User: How does a nanobody grip a site where exposed hydrophobic side chains sit among arginines, a histidine and backbone groups that need polar partners? The target is the bacterial UPF0102 protein HUE56_10815.

Target sequence: MTDLDARRLRAESLGRRAEALCRLSLRLRGYRILASRLRTPMGEIDIVAKRGKTIAIVEVKARGDWDTANEALNARQRGRLARAAHAFLGANPRYAGYVLRFDVMLVTPWAWPRHLVDAWRL

Starting nanobody: QLQLVESGGGLVQAGGSLRLSCTASGSTYSMGWFRQGPGKEREFVALIFWKGGDIYYADSVKGRFTISRDNAKNTLYLQMNSLKSEDTAVYYCAALSSGYGAKVVWGKGTRVTVSS

Predicted starting complex, target first:
């Protein structure tokens, strides 16, 4: 196993733990996890969760990435998630009429994830 | 409340063409077509997005179907050419609403039957 392989495996493991903590945080707040790392024809969604009549499309980000000031990059991310959300909900008519909400969960190595509810809108 | 009304479905012979329309009563972020054939799950057909005009097609319809949008009329179109019996389905318009409280809104569907 090379040094690059070991670093890659460690980074992947940390990412999995961060996403697992995000899912746990959501469940403790009353959400049901509908999918994780969901692939759609339009892109991938980190977490899809629901509570009541709300579908939350959750992006998991390192805290530093959220502080980026580049609006063009944020707009590209928003477009990808909107496309993926439309594809998911369009294939799942049982969620007709549910309110779509776009959330961000911020992760750091030493803290509980911070949940930014309704972080951005279309 | 955003409402969608589809039209243009009907009976057509294989190899023929149909054009579906969907008129939205309000602003949308994106609109698209989904379909459900007999005994099958609903599947993606085509999507178009307001910003950038990005267009996406399912592999099964690429080259045969064309999605387009008339923003002045708030109307989505699906031109279906070279129709096959496998295209028989109820076609549903779906829109992602814009603004606060966004949601996916569905039309009631329009039936397309392709006879051999």
């Amino acid at each position: 196993m090379t040094d690059l392989d070991a670093r890659r495996l460690r980074a992947e493991s940390l990412g999995r733990r961060a996403e697992a903590l995000c899912r746990l945080s959501l469940r403790l707040r009353g959400y049901r996890i509908l999918a994780s790392r969901l692939r759609t024809p339009m892109g991938e969604i980190d977490i899809v969760a629901k509570r009541g009549k709300t579908i939350a499309i959750v992006e998991v980000k390192a805290r530093g990435d959220w502080d980026t000031a580049n609006e063009a990059l944020n707009a590209r991310q928003r477009g990808r998630l909107a496309r993926a959300a439309h594809a998911f909900l369009g294939a799942n008519p049982r969620y007709a009429g549910y309110v779509l909400r776009f959330d961000v969960m911020l992760v750091t190595p030493w803290a509980w994830p911070r949940h930014l509810v309704d972080a951005w809108r279309l | 409340q955003l409402q969608l009304v589809e039209s243009g479905g009907g009976l057509v012979q294989a190899g023929g063409s149909l054009r579906l329309s969907c008129t939205a009563s309000g602003s949308t972020y994106s609109m698209g077509w989904f379909r459900q054939g007999p005994g099958k799950e609903r599947e993606f057909v085509a999507l178009i997005f307001w910003k950038g005009g990005d267009i996406y097609y399912a592999d099964s319809v690429k080259g045969r179907f064309t999605i387009s949008r008339d923003n002045a009329k708030n109307t989505l179109y699906l031109q279906m050419n070279s129709l096959k019996s496998e295209d028989t389905a109820v076609y549903y318009c779906a829109a992602l609403s814009s603004g606060y409280g966004a949601k996916v809104v569905w039309g009631k569907g329009t039936r397309v039957t392709v006879s051999s």

Reply: It has to cover the greasy surface while replacing the hydrogen bonds that polar groups lose with water. The starting binder lies across the target helix bearing A82, R83 and H86, and reaches the target's V99 and L100 strand and its terminal R121 and L122. All structures and outcomes here are computed, with no measurements behind them. Numbering is sequential along each chain, not an antibody scheme.

User: Does G to D at position 101 reduce the binder's affinity?

Reply: Yes, it reduces predicted affinity. Binder G101 only grazes target V99, whereas aspartate rests against it. Binder L47 gains contact with target R83 and binder Y100 a backbone hydrogen bond to target R121, but binder Y29 leaves target A82. A charge beside hydrophobic valine may be costly. The start remains the current lead.

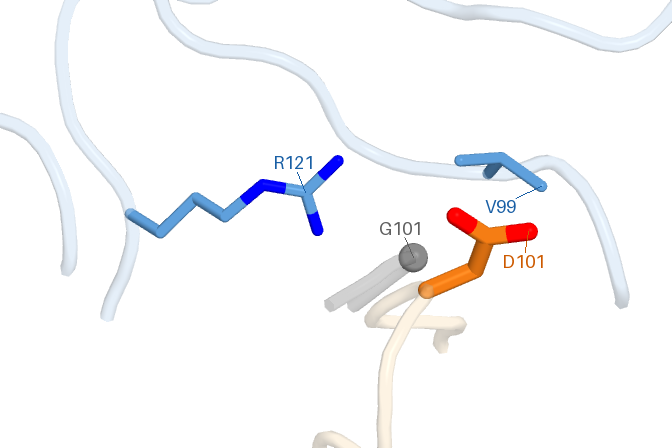
G to D at position 101 near target V99 and R121, with the old side chain gray, the new orange and target residues blue. In every panel, a dashed line is a polar contact in that particular model; the description keeps to bonds found in a majority of the models.

User: Is the variant with L to F at position 96 a poorer binder than the current lead?

Reply: Yes, it is predicted to be far poorer. Binder L96 nestles among target H86, L100 and L122, and with phenylalanine no reliable complex emerges. The rigid ring probably overfills that space.

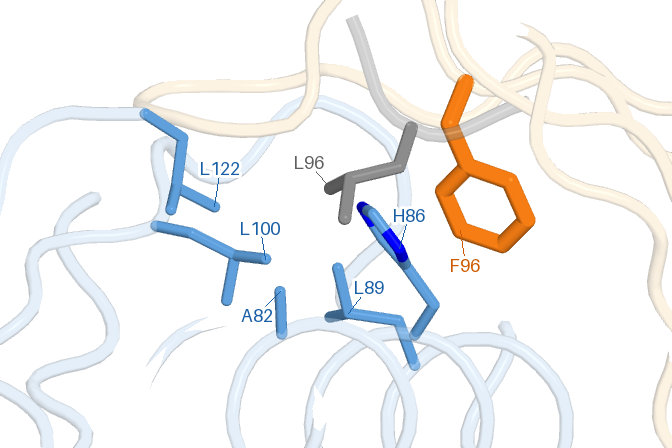
L to F at position 96, with target A82, H86, L89, L100 and L122.

User: Tell me whether G to N at position 52 improves affinity.

Reply: Yes, predicted affinity improves, and this variant becomes the current lead. Neither residue touches the target consistently, so the contacts do not explain the gain.

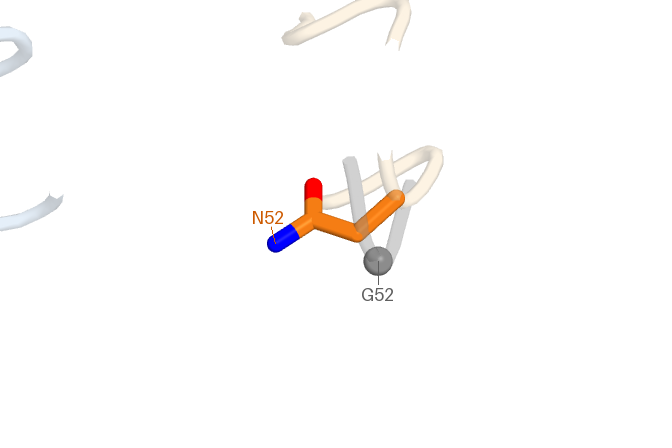
G to N at position 52, with no target residue close enough to draw.

User: Is L to Y at position 47 an improvement over the current lead?

Reply: No, it is a large predicted step backward. Binder L47 lies against target M42 and H86, while the tyrosine variant cannot be placed with confidence. A longer, hydroxyl-tipped ring may not fit between them.

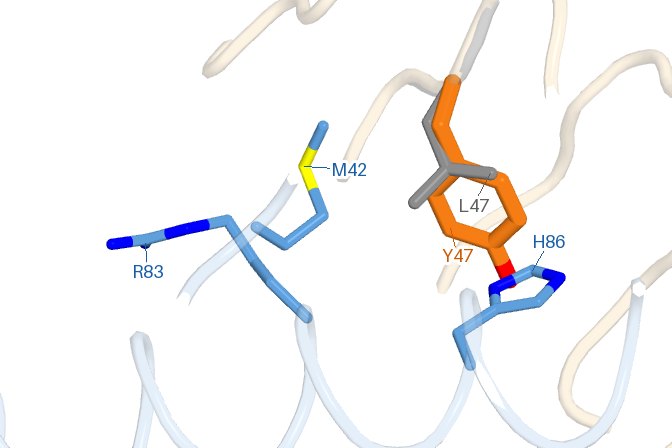
L to Y at position 47, overlaid on the earlier pose, with target M42, R83 and H86.

User: Is binding enhanced by A to S at position 102?

Reply: No, modelled binding is greatly diminished. The backbone of binder A102 hydrogen-bonds to that of target L100, and with serine the docking becomes uncertain. A hydroxyl might lack a partner where the chains run so close.

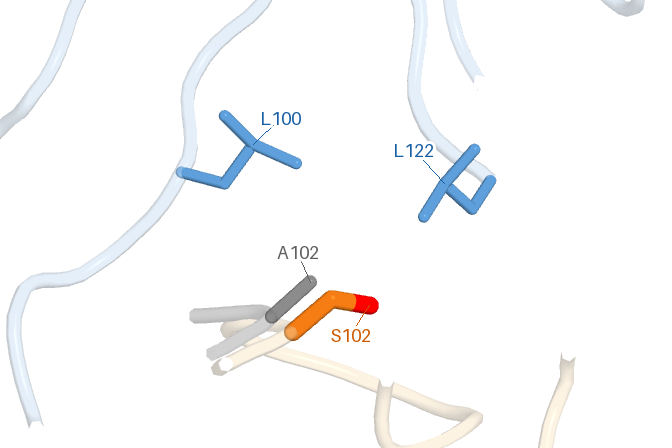
A to S at position 102, beside target L100 and L122.

User: Does Y to H at position 100 reduce affinity?

Reply: Yes, it reduces computed affinity. Binder Y100 leans on target R121, and histidine keeps that contact while adding a hydrogen bond. The bond may not repay the smaller ring's lost surface, especially with water competing for it.

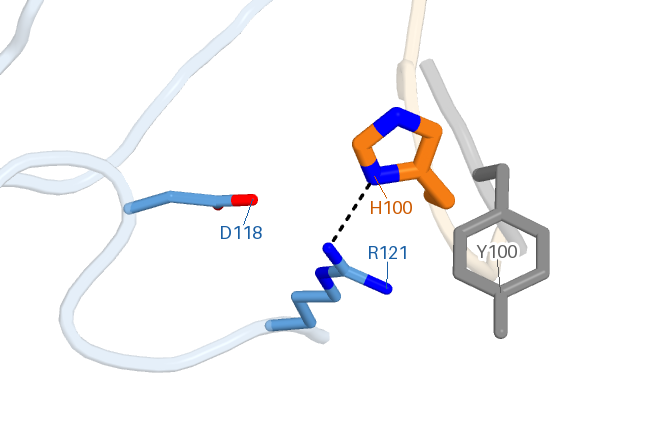
Y to H at position 100, with target D118 and R121.

User: Does A to F at position 102 make a poorer binder?

Reply: Yes, a far poorer one in the prediction. Alanine allows backbone pairing with target L100, but phenylalanine yields no dependable arrangement. Its bulk plausibly holds the backbones apart.

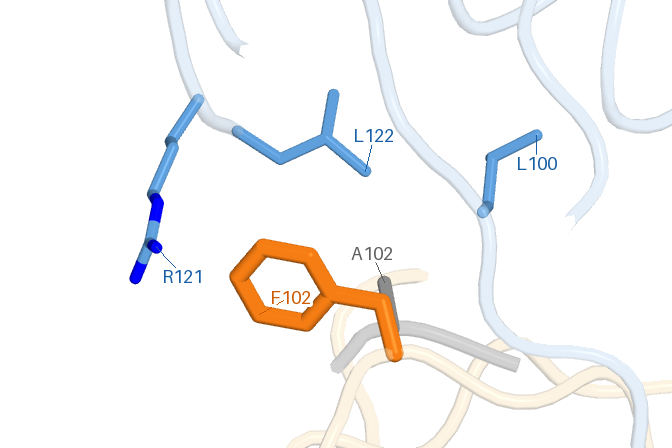
A to F at position 102, with target L100, R121 and L122.

User: Tell me whether S to T at position 97 improves affinity.

Reply: Yes, expected affinity improves, and T97 joins N52 in the current lead. Both serine and threonine merely brush target L122, while binder L96 loses contact with target L100 and binder K103 with target V99. Branched threonine might steady the binder's backbone, but the contacts themselves offer no explanation.

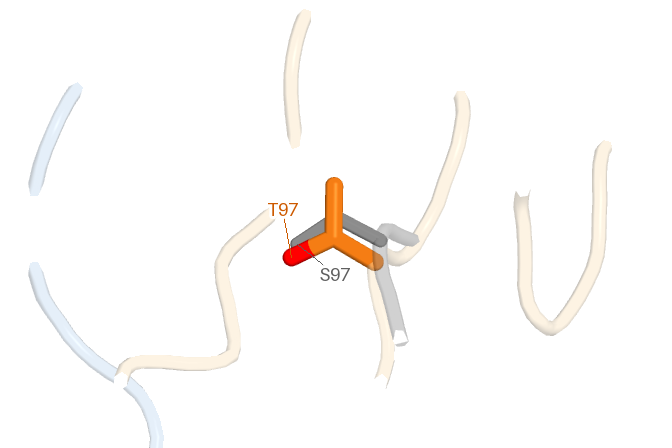
S to T at position 97, with no target residue within drawing distance.

User: Is A to W at position 102 an improvement?

Reply: No, it is a large step backward in predicted binding. Where alanine pairs with the backbone of target L100, tryptophan leaves no trustworthy pose. As with phenylalanine, crowding is the likely cause.

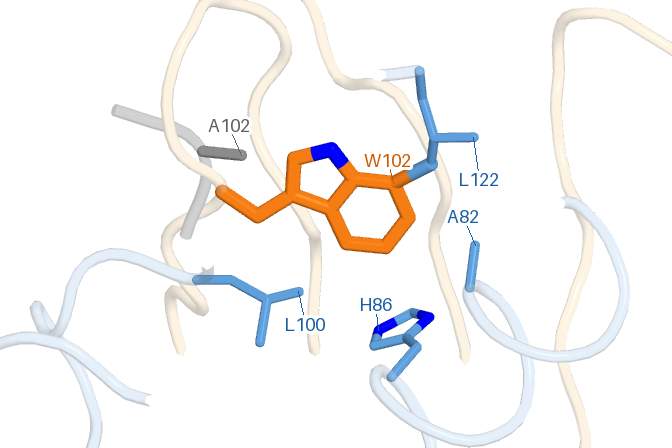
A to W at position 102, with target A82, H86, L100 and L122.

User: Is binding enhanced by S to N at position 30?

Reply: No, predicted binding is sharply diminished. Binder S30 hydrogen-bonds to target H86, and the asparagine variant has no convincing placement. An amide can form hydrogen bonds too, but its extra reach may spoil the geometry.

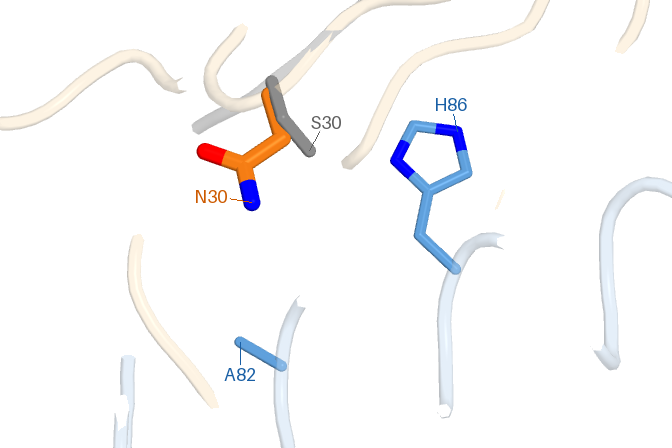
S to N at position 30, overlaid on the earlier pose, with target A82 and H86.

User: Does A to V at position 102 reduce affinity?

Reply: Yes, it greatly reduces modelled affinity. Valine keeps alanine's backbone bond to target L100 and adds packing against target L100 and L122. Binder L47 gains target R83 and binder K103 regains target V99, but binder L96 loses target L122. Valine may be displacing a better-fitting neighbour, so added contact need not mean a better interface.

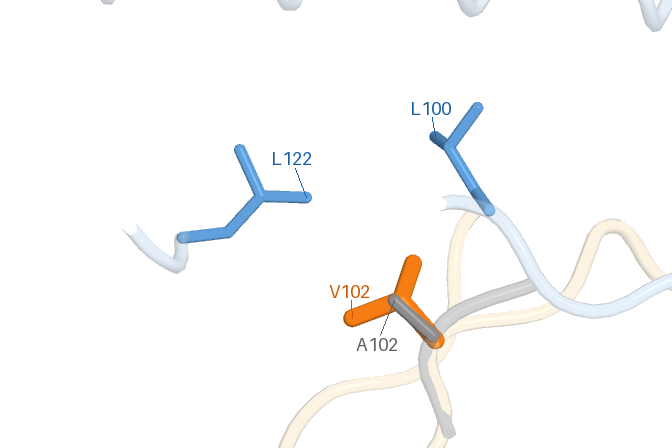
A to V at position 102, beside target L100 and L122.

User: With binder N52 and T97 in place, does L to F at position 96 make a poorer binder?

Reply: Yes, again far poorer by prediction. The leucine now touches target H86 and L122, and phenylalanine once more leaves the complex unresolved. The retained changes apparently make no room for a ring.

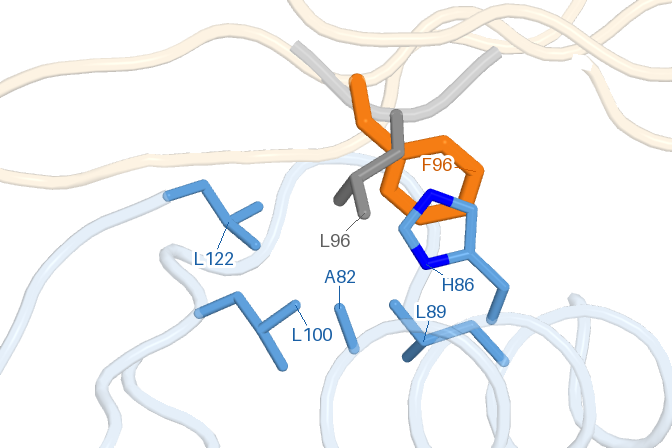
L to F at position 96, among target A82, H86, L89, L100 and L122.

User: Tell me whether V to S at position 104 improves affinity.

Reply: No, predicted affinity drops. Serine keeps valine's contact with target L89 and adds a bond between its backbone and that of target G97. Binder L96 and K103 regain target L100 and V99, respectively, but binder W106 loses its hydrogen bond to the backbone of target G90. That loss and poorer hydrophobic cover for the leucine may outweigh the gains.

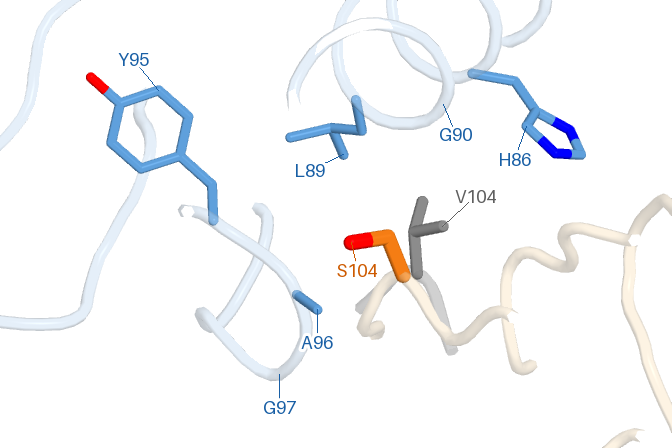
V to S at position 104, with target H86, L89, G90, Y95, A96 and G97.

User: Is Y to D at position 29 an improvement?

Reply: No, it is a major computed setback. Binder Y29 spans target A82 and L122, while aspartate gives no credible docking. A short, charged side chain probably cannot bridge these nonpolar residues and is costly to bury.

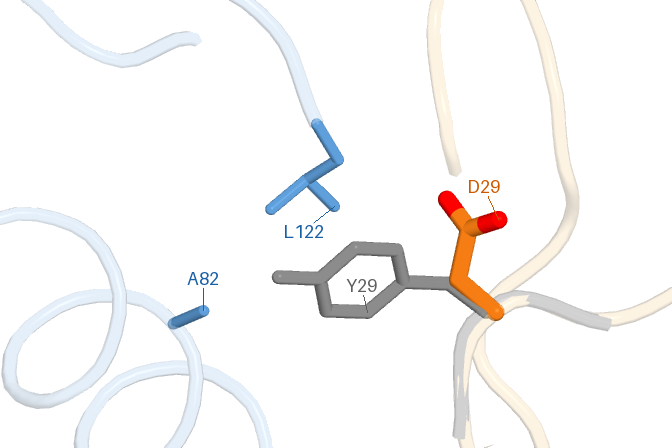
Y to D at position 29, overlaid on the earlier pose, with target A82 and L122.

User: Is binding enhanced by F to Q at position 49?

Reply: Yes, predicted binding is enhanced, and Q49 enters the current lead. Phenylalanine rests against target A82 and R83, whereas glutamine hydrogen-bonds to that arginine, a natural donor for an amide oxygen. Binder L47 also gains target R83, binder L96 reaches target A82, and binder A94 makes a backbone hydrogen bond to target H86. Removing the ring may let the helix settle closer.

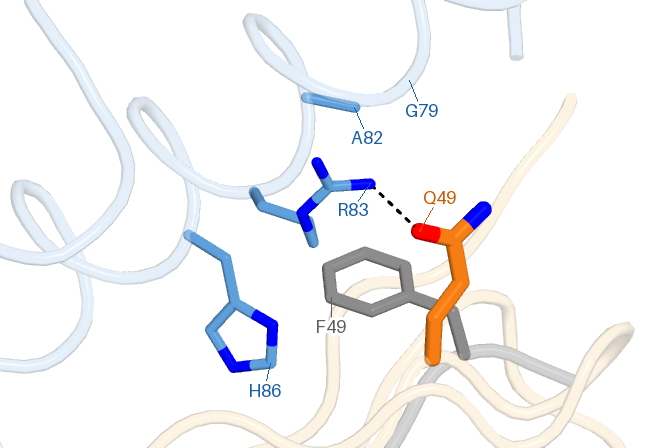
F to Q at position 49, with target G79, A82, R83 and H86.

User: Does S to T at position 98 reduce affinity?

Reply: No, it leaves predicted affinity about as it is, and the current lead keeps serine. Binder S98 touches target L122, while threonine has no lasting target contact, suggesting that this contact contributes little.

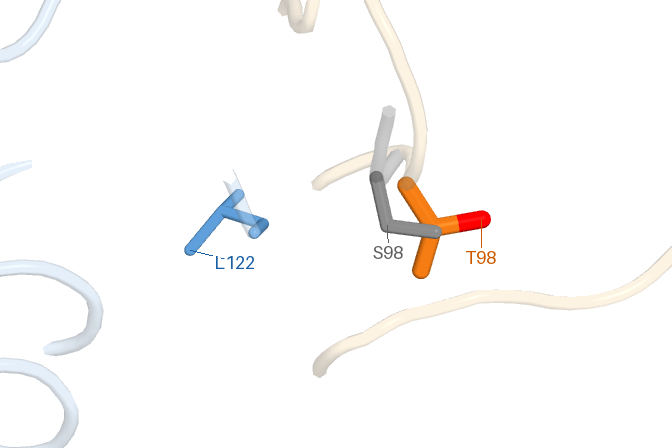
S to T at position 98, near target L122.

User: With binder Q49 present, does S to N at position 30 make a poorer binder?

Reply: Yes, a far poorer predicted binder, as in the earlier trial. Serine still bonds to target H86, and asparagine again leaves the placement in doubt. The spacing seems to suit a short hydroxyl side chain.

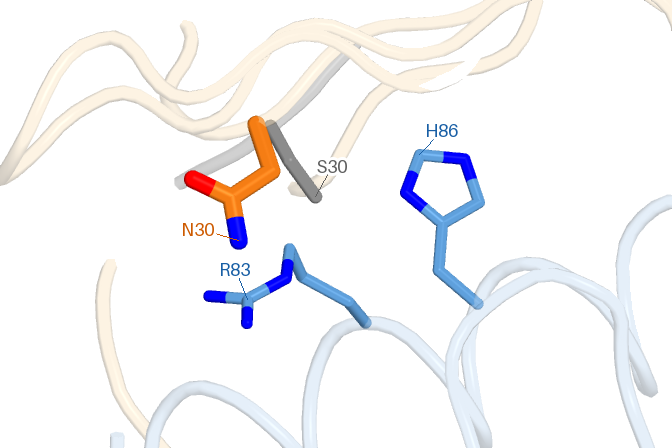
S to N at position 30, overlaid on the earlier pose, with target R83 and H86.

User: Tell me whether Y to R at position 100 improves affinity.

Reply: No, computed affinity is steady, so tyrosine stays. Arginine likewise lies against target R121, despite bringing positive charges together. Given the histidine result, reach and packing surface may matter more here than charge.

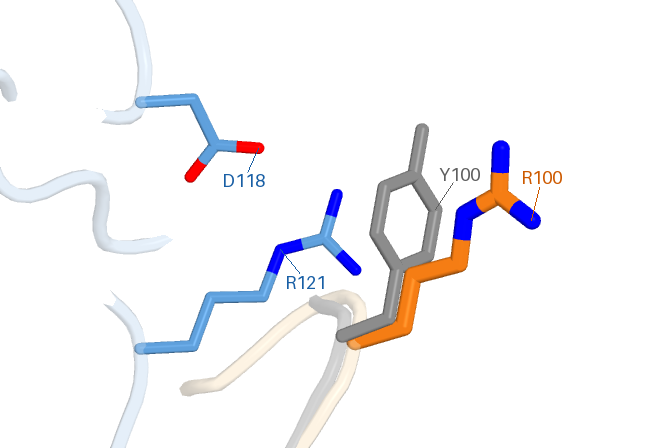
Y to R at position 100, with target D118 and R121.

User: Is G to A at position 101 an improvement?

Reply: No, it is predicted to be on par, and glycine stays. Alanine turns a glancing touch on target V99 into fuller contact without evident benefit. Aspartate's penalty therefore probably reflects its charge or size more than the loss of glycine.

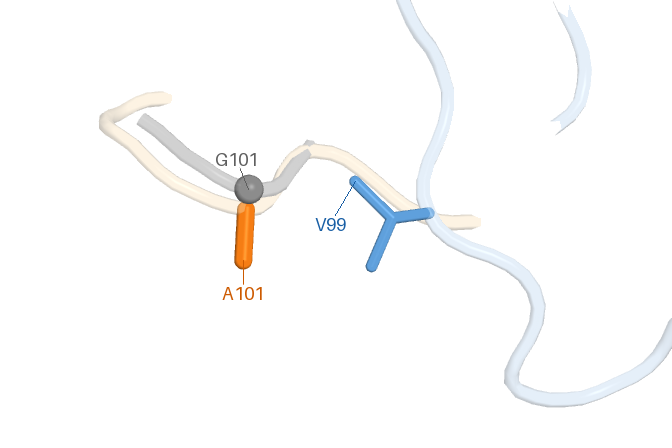
G to A at position 101, beside target V99.

User: Which design ranks highest overall, and what does this target want from a binder?

Reply: The best carries G to N at position 52, S to T at position 97 and F to Q at position 49. It ranks far above the start, with a confidently predicted interface.

Final sequence: QLQLVESGGGLVQAGGSLRLSCTASGSTYSMGWFRQGPGKEREFVALIQWKNGDIYYADSVKGRFTISRDNAKNTLYLQMNSLKSEDTAVYYCAALTSGYGAKVVWGKGTRVTVSS

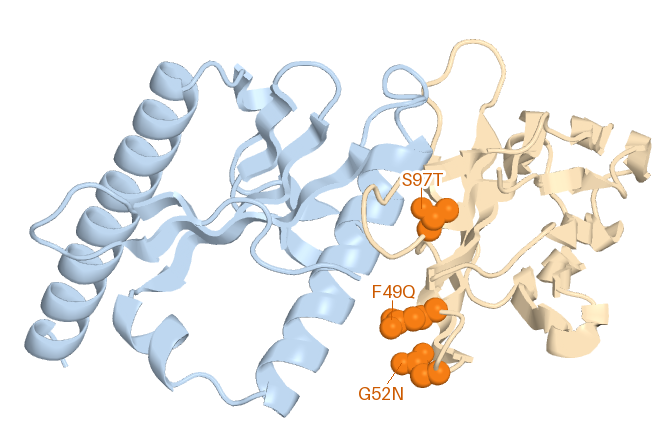
The final complex, with the target pale blue, the binder pale orange and side chains that differ from the start as orange spheres.

The predictions favor a close fit around target H86, with a small hydrogen-bonding serine at binder position 30 and leucines at 47 and 96. They favor glutamine at binder position 49 facing target R83, tyrosine at 29 over target A82 and L122, and hydrophobic valine at 104 against target L89. Binder position 102 does best as alanine, its backbone paired with target L100, while binder position 100 accepts tyrosine or arginine along target R121.

Binder N52 and T97 are preferred for reasons the contacts leave open. Binder F34, R42, F44, Y56 and W106 also line the modelled interface, though no trial changes them.

The predictions argue against rings at binder positions 47 and 96, anything larger than alanine at 102, asparagine at 30, histidine at 100, serine at 104, and aspartate facing nonpolar target surface at 29 or 101. They favor hydrogen bonds where these come without sacrificing the surrounding fit.